# Tuning a helical minibinder against a Bacillaceae racemase family protein

A tryptophan on a short loop was the landmark of this site on an aspartate/glutamate racemase family protein from Bacillaceae. Nearby helices and strands completed the surface facing an 85-residue minibinder.

Target sequence: MKQIGIVGGLGPESTVEYYQSIIKRFQEKKGTLQVLPELYINNINMYNIFQYISEWRLDDLIAYVGNAARKLEQLGADGIIIAANTPHIVFDEVQK

Starting binder: SEEDRISEEIITELEDVIKNEPLSDSERDNFEIMLDIVKKAEGSSLARYKFLQKVVDSFVDAVKNKKEYKKKIVDEAFDIIFDLN

Computed backbone of the complex, before any changes:
Amino acid sequence: MKQIGIVGGLGPESTVEYYQSIIKRFQEKKGTLQVLPELYINNINMYNIFQYISEWRLDDLIAYVGNAARKLEQLGADGIIIAANTPHIVFDEVQK
Amino acid sequence: SEEDRISEEIITELEDVIKNEPLSDSERDNFEIMLDIVKKAEGSSLARYKFLQKVVDSFVDAVKNKKEYKKKIVDEAFDIIFDLN
């Protein structure tokens, strides 16, 4: 069974909702409440994202999100999900 | 100019969302921050305004389609966990 890494905090309330929904569906699929998925959440600072956007610091924006994803990969995540409203441009560069 | 047109479109869209969409306190704050960013970007290049438009469009779409957005994220997580792709 694979482990997921989630780049969260974009916004933090949504990250909690995604976390809870993932657990519910996992338990529904398994048919028991006595099982949990193994996952990582790297919760980053959304207000750094706004600052980079404000200052048109696209390289810093991409690096910030990419480093967060890379840390999850280093922990052993088998797949990375960016749970955010981040523009597609950033997503494309990070998936490299 | 095209820059002024795009800037006006972004500001109008943000003001409409702030006024008309049911937003949480944190969501409202995020849109207010974006509105301030766009207003302070006055005189910016066309490329910067096009980037800001993409950012704003992404945030607006997410709040207008919250259920679909959540489903997309959870489905993606589920596919990874169970190796379904």
């Amino acid at each position: 069974m694979k482990q997921i890494g989630i780049v969260g905090g974009l916004g933090p309330e949504s990250t909690v909702e995604y976390y809870q929904s993932i657990i519910k569906r996992f338990q529904e699929k398994k048919g028991t409440l006595q099982v949990l998925p193994e996952l990582y959440i790297n919760n980053i600072n959304m207000y750094n994202i706004f600052q980079y956007i404000s200052e048109w610091r696209l390289d810093d924006l991409i690096a910030y999100v990419g480093n967060a994803a890379r840390k999850l990969e280093q922990l052993g995540a088998d797949g990375i999900i960016i749970a955010a409203n981040t523009p597609h441009i950033v997503f494309d560069e990070v998936q490299k | 100019s095209e820059e002024d047109r795009i800037s006006e479109e972004i500001i109008t869209e943000l003001e409409d969302v702030i006024k008309n969409e049911p937003l949480s306190d944190s969501e409202r704050d995020n849109f207010e921050i974006m509105l301030d960013i766009v207003k302070k970007a006055e005189g910016s290049s066309l490329a910067r305004y096009k980037f800001l438009q993409k950012v704003v469009d992404s945030f607006v779409d997410a709040v207008k389609n919250k259920k679909e957005y959540k489903k997309k994220i959870v489905d993606e997580a589920f596919d990874i966990i169970f190796d379904l792709n």

Every structure and binding outcome here is a prediction, with no affinity measurement behind it. Each trial modified the incumbent, the best design up to that point, and was compared with it. Residues belong to the binder unless assigned to the target.

## Trial 1: S58->M + K70->G + F82->S

This variant ranked lower. M58 reached target T86 and I89 but gave up serine's hydrogen bond to the backbone of target N85. G70 only grazed target Y18, and S82 lost target F26 and K30. Stripping down two side chains may have cost more than methionine added.

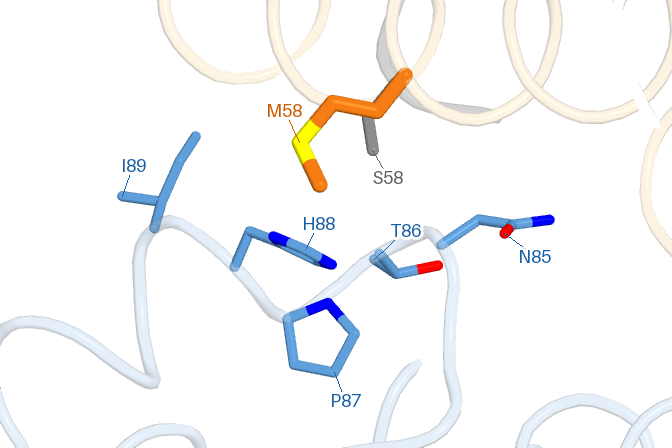
S58->M beside target N85, T86 and I89, with the old side chain gray, the new one orange and target residues blue. Each close-up shows one of several predicted models, with close polar atoms joined by dashes; a bond that most other predictions lack is treated as absent in the text.

## Trial 2: I37->S + V74->H

The pair was predicted to be severely damaging, and no reliable complex emerged. I37 in helix 2 had rested against target S54, and V74 in helix 4 against target I22 and R25. Polar replacements may have suited these close contacts poorly.

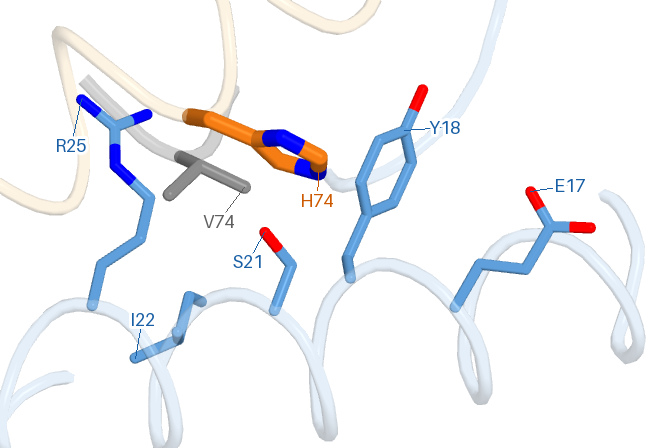
V74->H near target S21, I22 and R25.

## Trial 3: F51->L + Y69->D

This design ranked far lower, with its placement uncertain. F51 in helix 3 had met target I53, W56 and L58, while Y69 in helix 4 had touched target A84 and hydrogen-bonded to its backbone. Both rings disappeared together, so this trial alone could implicate neither.

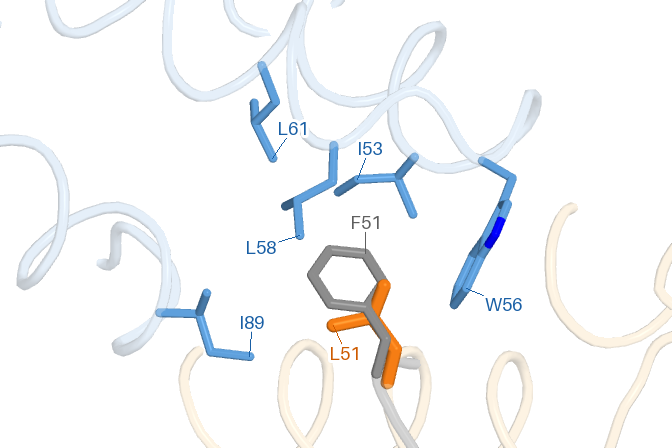
F51->L among target I53, W56 and L58.

## Trial 4: D75->N + I81->M

These substitutions were predicted to be tolerated, and the incumbent stayed. N75 replaced a salt bridge to target R25 with a hydrogen bond. M81 lost target M1 but remained against target I4 and F26 and kept the backbone hydrogen bond to target K2, consistent with one hydrophobic side chain standing in for another.

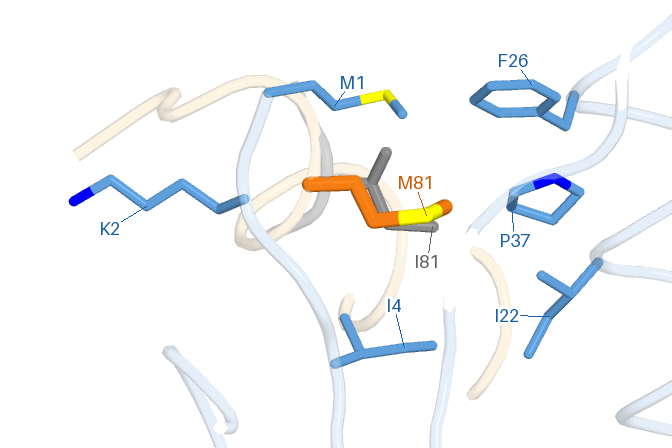
I81->M beside target K2, I4 and F26.

## Trial 5: M34->A + R48->Q + D75->W

The trio badly underperformed in silico and could not be placed with confidence. M34 had covered target F50, R48 had lain against target W56 while hydrogen-bonding to the backbone of target S54, and D75 had paired with target R25. Shortening the first two or enlarging the third could have been responsible.

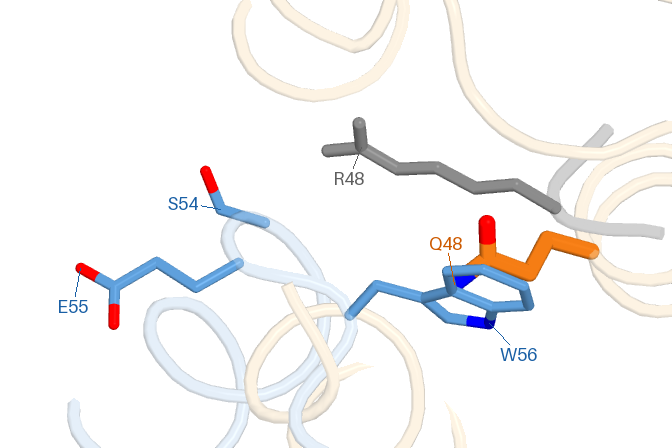
R48->Q near target S54 and W56, overlaid on the earlier design's pose.

## Trial 6: F51->L + E76->R + L84->F

This combination ranked far higher and became the incumbent. L51 released target I53, kept target W56 and L58, and gained target I89 and E93, suggesting that a branched side chain fitted this patch well. R76 touched target I81, as glutamate had, and position 84 still had no lasting contact. No substitution earned sole credit, but the return of leucine pointed to Y69->D as the likelier problem in trial 3.

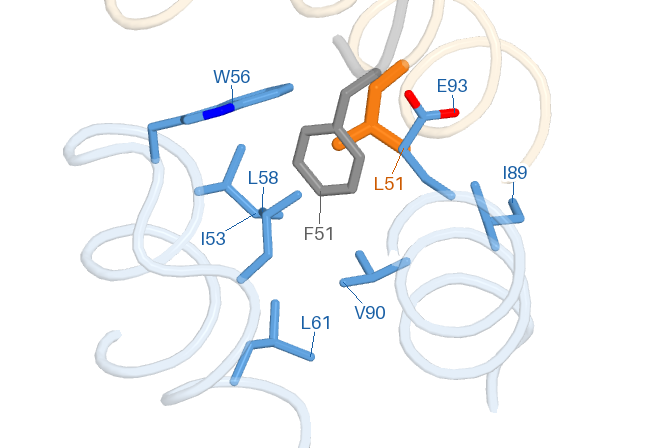
F51->L among target W56, L58, I89 and E93.

## Trial 7: K72->H + F78->D

Heavy damage was predicted, with no dependable binding arrangement. K72 had only brushed target N85, whereas F78 in helix 4 had nestled among target R25, F26 and K29. Losing the ring seemed the likelier cause: aspartate complements basic residues in charge but cannot cover their long aliphatic stems.

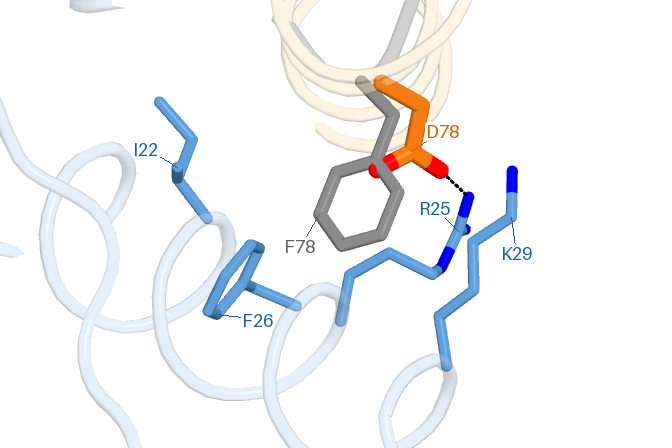
F78->D facing target R25, F26 and K29.

## Trial 8: I10->L + K72->R + F82->M

Conservative as they were, these substitutions ranked far lower and left the complex unresolved. Only F82 had been well engaged, against target F26, K29 and K30. Its ring may have mattered, as trial 1 also suggested, but a folding effect from I10 in helix 1 could not be excluded.

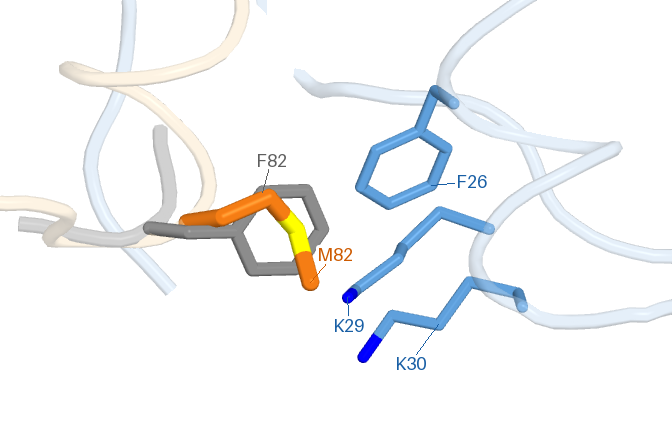
F82->M beside target F26, K29 and K30.

## Trial 9: I73->L + R76->K + A77->G

The variant underperformed sharply in silico, yielding no trustworthy pose. All three positions lay in helix 4, where I73 had met target Y18 and I81, R76 target I81, and A77 target I22. Glycine may have loosened the helix, or leucine may have fitted differently from isoleucine.

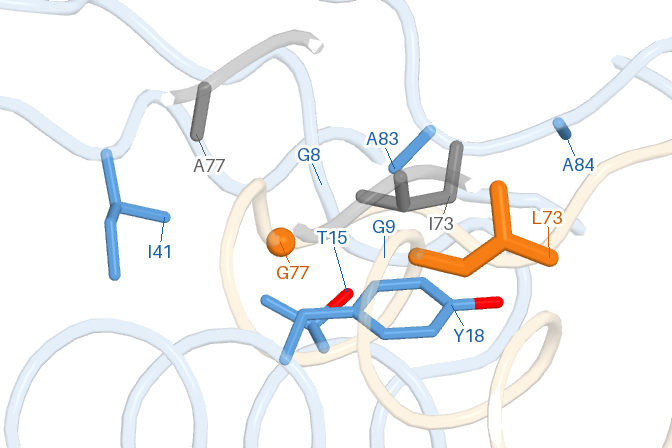
I73->L + A77->G near target Y18, A83 and A84, overlaid on the earlier design's pose.

## Trial 10: A47->M + D75->V

This pair ranked far below the incumbent, without a credible docked structure. A47 had just skimmed target W56 and E93, so methionine may have crowded that edge. Valine removed the salt bridge to target R25, though trial 4 suggested that charge was dispensable.

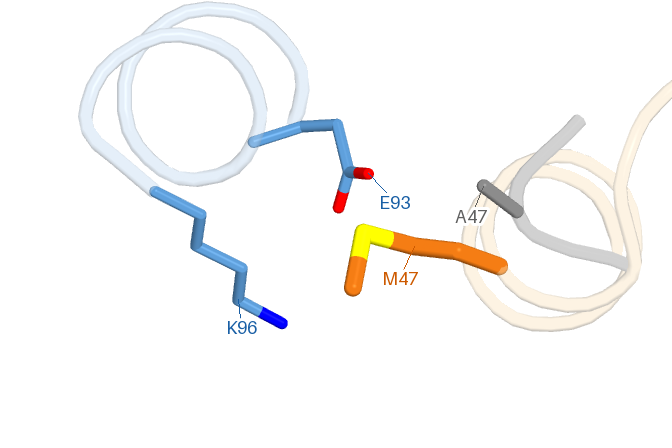
A47->M near target E93 and K96, overlaid on the earlier design's pose.

## Trial 11: A47->P + F84->L

These substitutions were predicted to be advantageous and were carried forward. P47 touched target W56 and E93 as lightly as alanine had, and the restored L84 made no persistent contact. Elsewhere, I73 gained target A83 and Y69 lost a hydrogen bond to the backbone of target N85. The contacts offered no clear explanation, though proline might have steadied the start of helix 3.

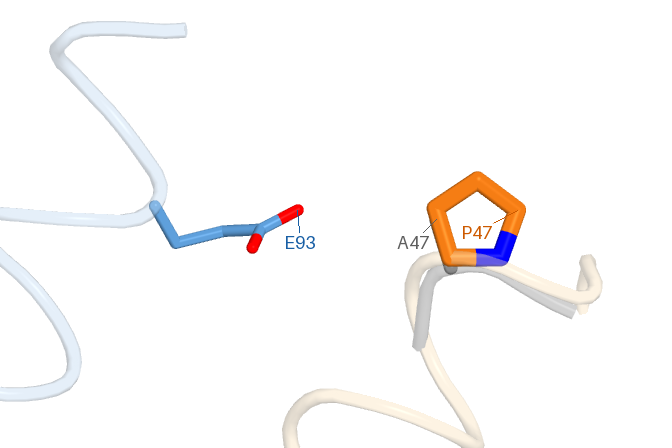
A47->P near target E93.

## Trial 12: K70->Q + R76->F + I81->V

This set ranked much lower. Q70 gained a hydrogen bond to target E17 but lost target S21, and F76 left target I81. V81 lost target M1 and F26 along with the backbone hydrogen bond to target K2. Since methionine had been tolerated there, valine may simply have been too short.

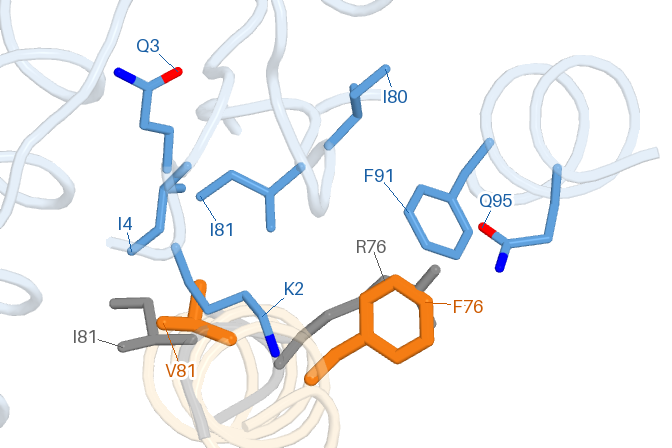
I81->V + R76->F near target K2, I4, I81 and Q95.

## Trial 13: N30->S + K71->Q + D75->T

The ranking hardly moved, and the incumbent was kept. S30 retained target F50 but lost target M46 and a hydrogen bond to target Y47, which D29 now supplied, perhaps compensating. Neither Q71 nor T75 engaged the target steadily, further evidence that the salt bridge to target R25 was optional.

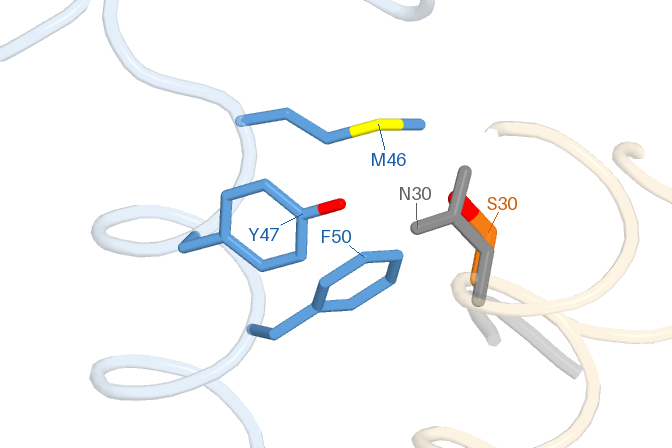
N30->S beside target M46, Y47 and F50.

## Trial 14: V55->L + Y69->L

The two leucines were predicted to be strongly damaging. L55 met target I53 and P87 instead of T86, while L69 touched target A84 and N85 without tyrosine's hydrogen bond. R48 also lost its bond to the backbone of target S54, so helix 3 may have shifted.

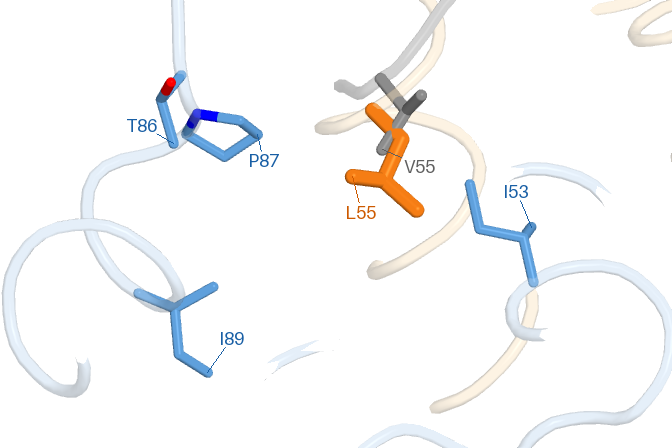
V55->L among target I53, T86 and P87.

## Trial 15: S24->E + F59->L

This pair was predicted to be tolerated but did not displace the incumbent. E24, in a loop, traded a hydrogen bond to target E13 for like-charge proximity to target E13 and E17, and L59 lost target M46 and F50. New hydrogen bonds from S26 to target E13 and from S58 to target N85 may have offset this.

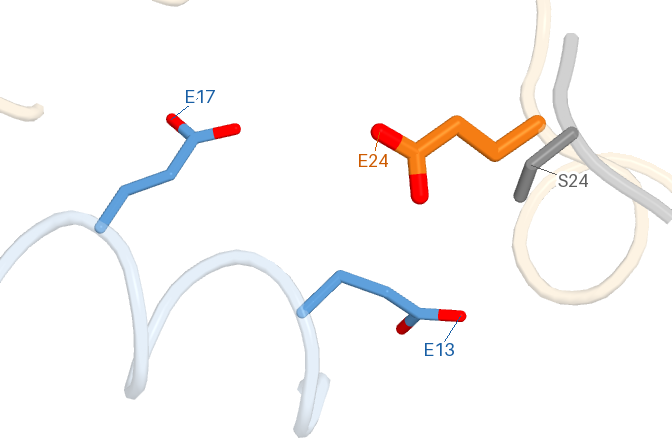
S24->E near target E13 and E17.

## Trial 16: S24->N + L51->M + I73->M

These substitutions underperformed by a wide margin in silico. N24 lost the hydrogen bond to target E13, a loss tolerated in trial 15, and M73 exchanged target A83 for F91. M51 kept only target W56, and R48 again lost its hydrogen bond, making a poorer fit along helix 3 a plausible cause.

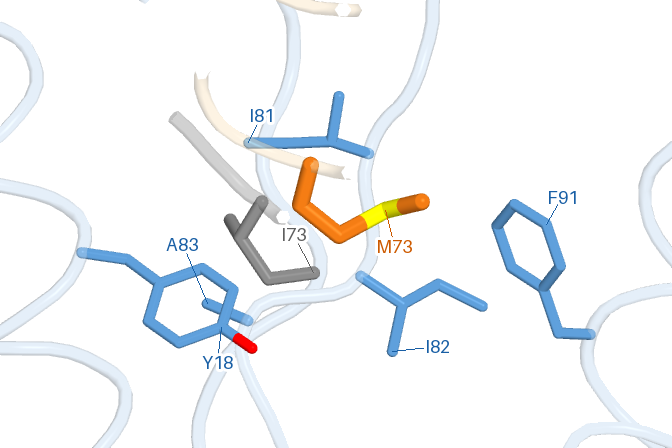
I73->M among target Y18, I81, A83 and F91.

## Trial 17: I33->T + L51->V + S58->Y

The design ranked far lower. T33 kept isoleucine's partners, target Y47 and F50, and Y58 settled against target A84 and N85. V51, like methionine before it, held only target W56, again suggesting that leucine's length and branching mattered.

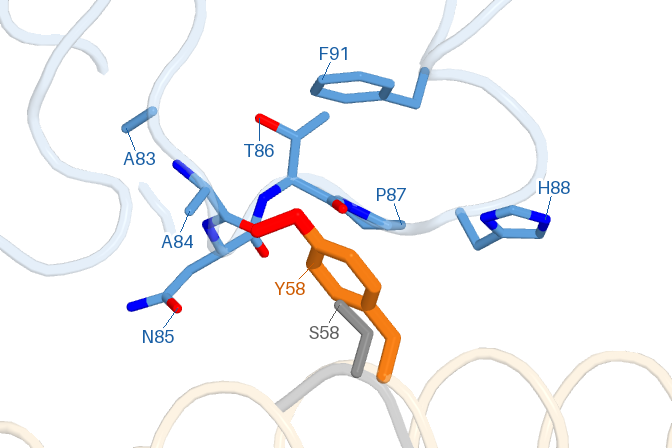
S58->Y near target A84, N85 and T86.

## The resulting binder

The best design came from trial 11. It carried A47->P + F51->L + E76->R, ranked far above the start and had a confidently predicted interface.

Final binder: SEEDRISEEIITELEDVIKNEPLSDSERDNFEIMLDIVKKAEGSSLPRYKLLQKVVDSFVDAVKNKKEYKKKIVDRAFDIIFDLN

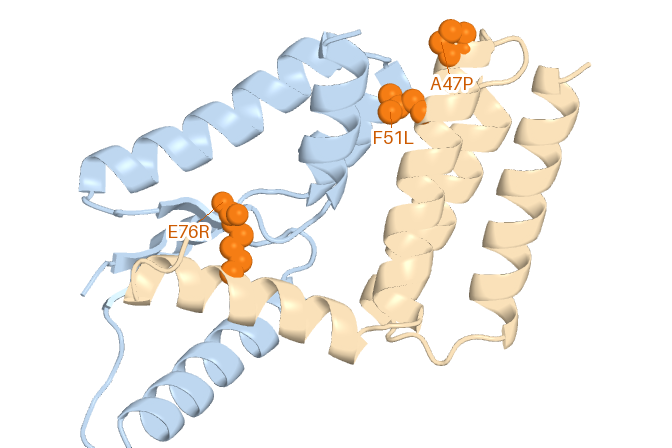
The final complex, with the target pale blue, the binder pale orange and side chains differing from the start as orange spheres.

## What the predictions favor

Because substitutions always came in groups, preferences at single positions remained inferences.

Around target W56, the predictions favored leucine at 51, reaching target L58 and I89, alongside a compact proline at 47, a hydrogen-bonding R48 and valine at 55. In helix 2, the hydrophobic I33, M34 and I37 covered target F50.

Helix 4 carried the other main patch. It favored tyrosine at 69 beside target N85, aliphatic I73, V74 and A77 along target Y18 and I22, and aromatic F78 and F82 around target F26. R76 lay against target I81. Binder position 81 suited isoleucine or methionine, which preserved the backbone hydrogen bond to target K2.

Positions 24, 30, 59 and 71 had some latitude, and 75 accepted small polar residues. The predictions argued against shrinking the hydrophobic anchors or making them polar, putting glycine in helix 4, and adding bulk at 47, 55 or 58.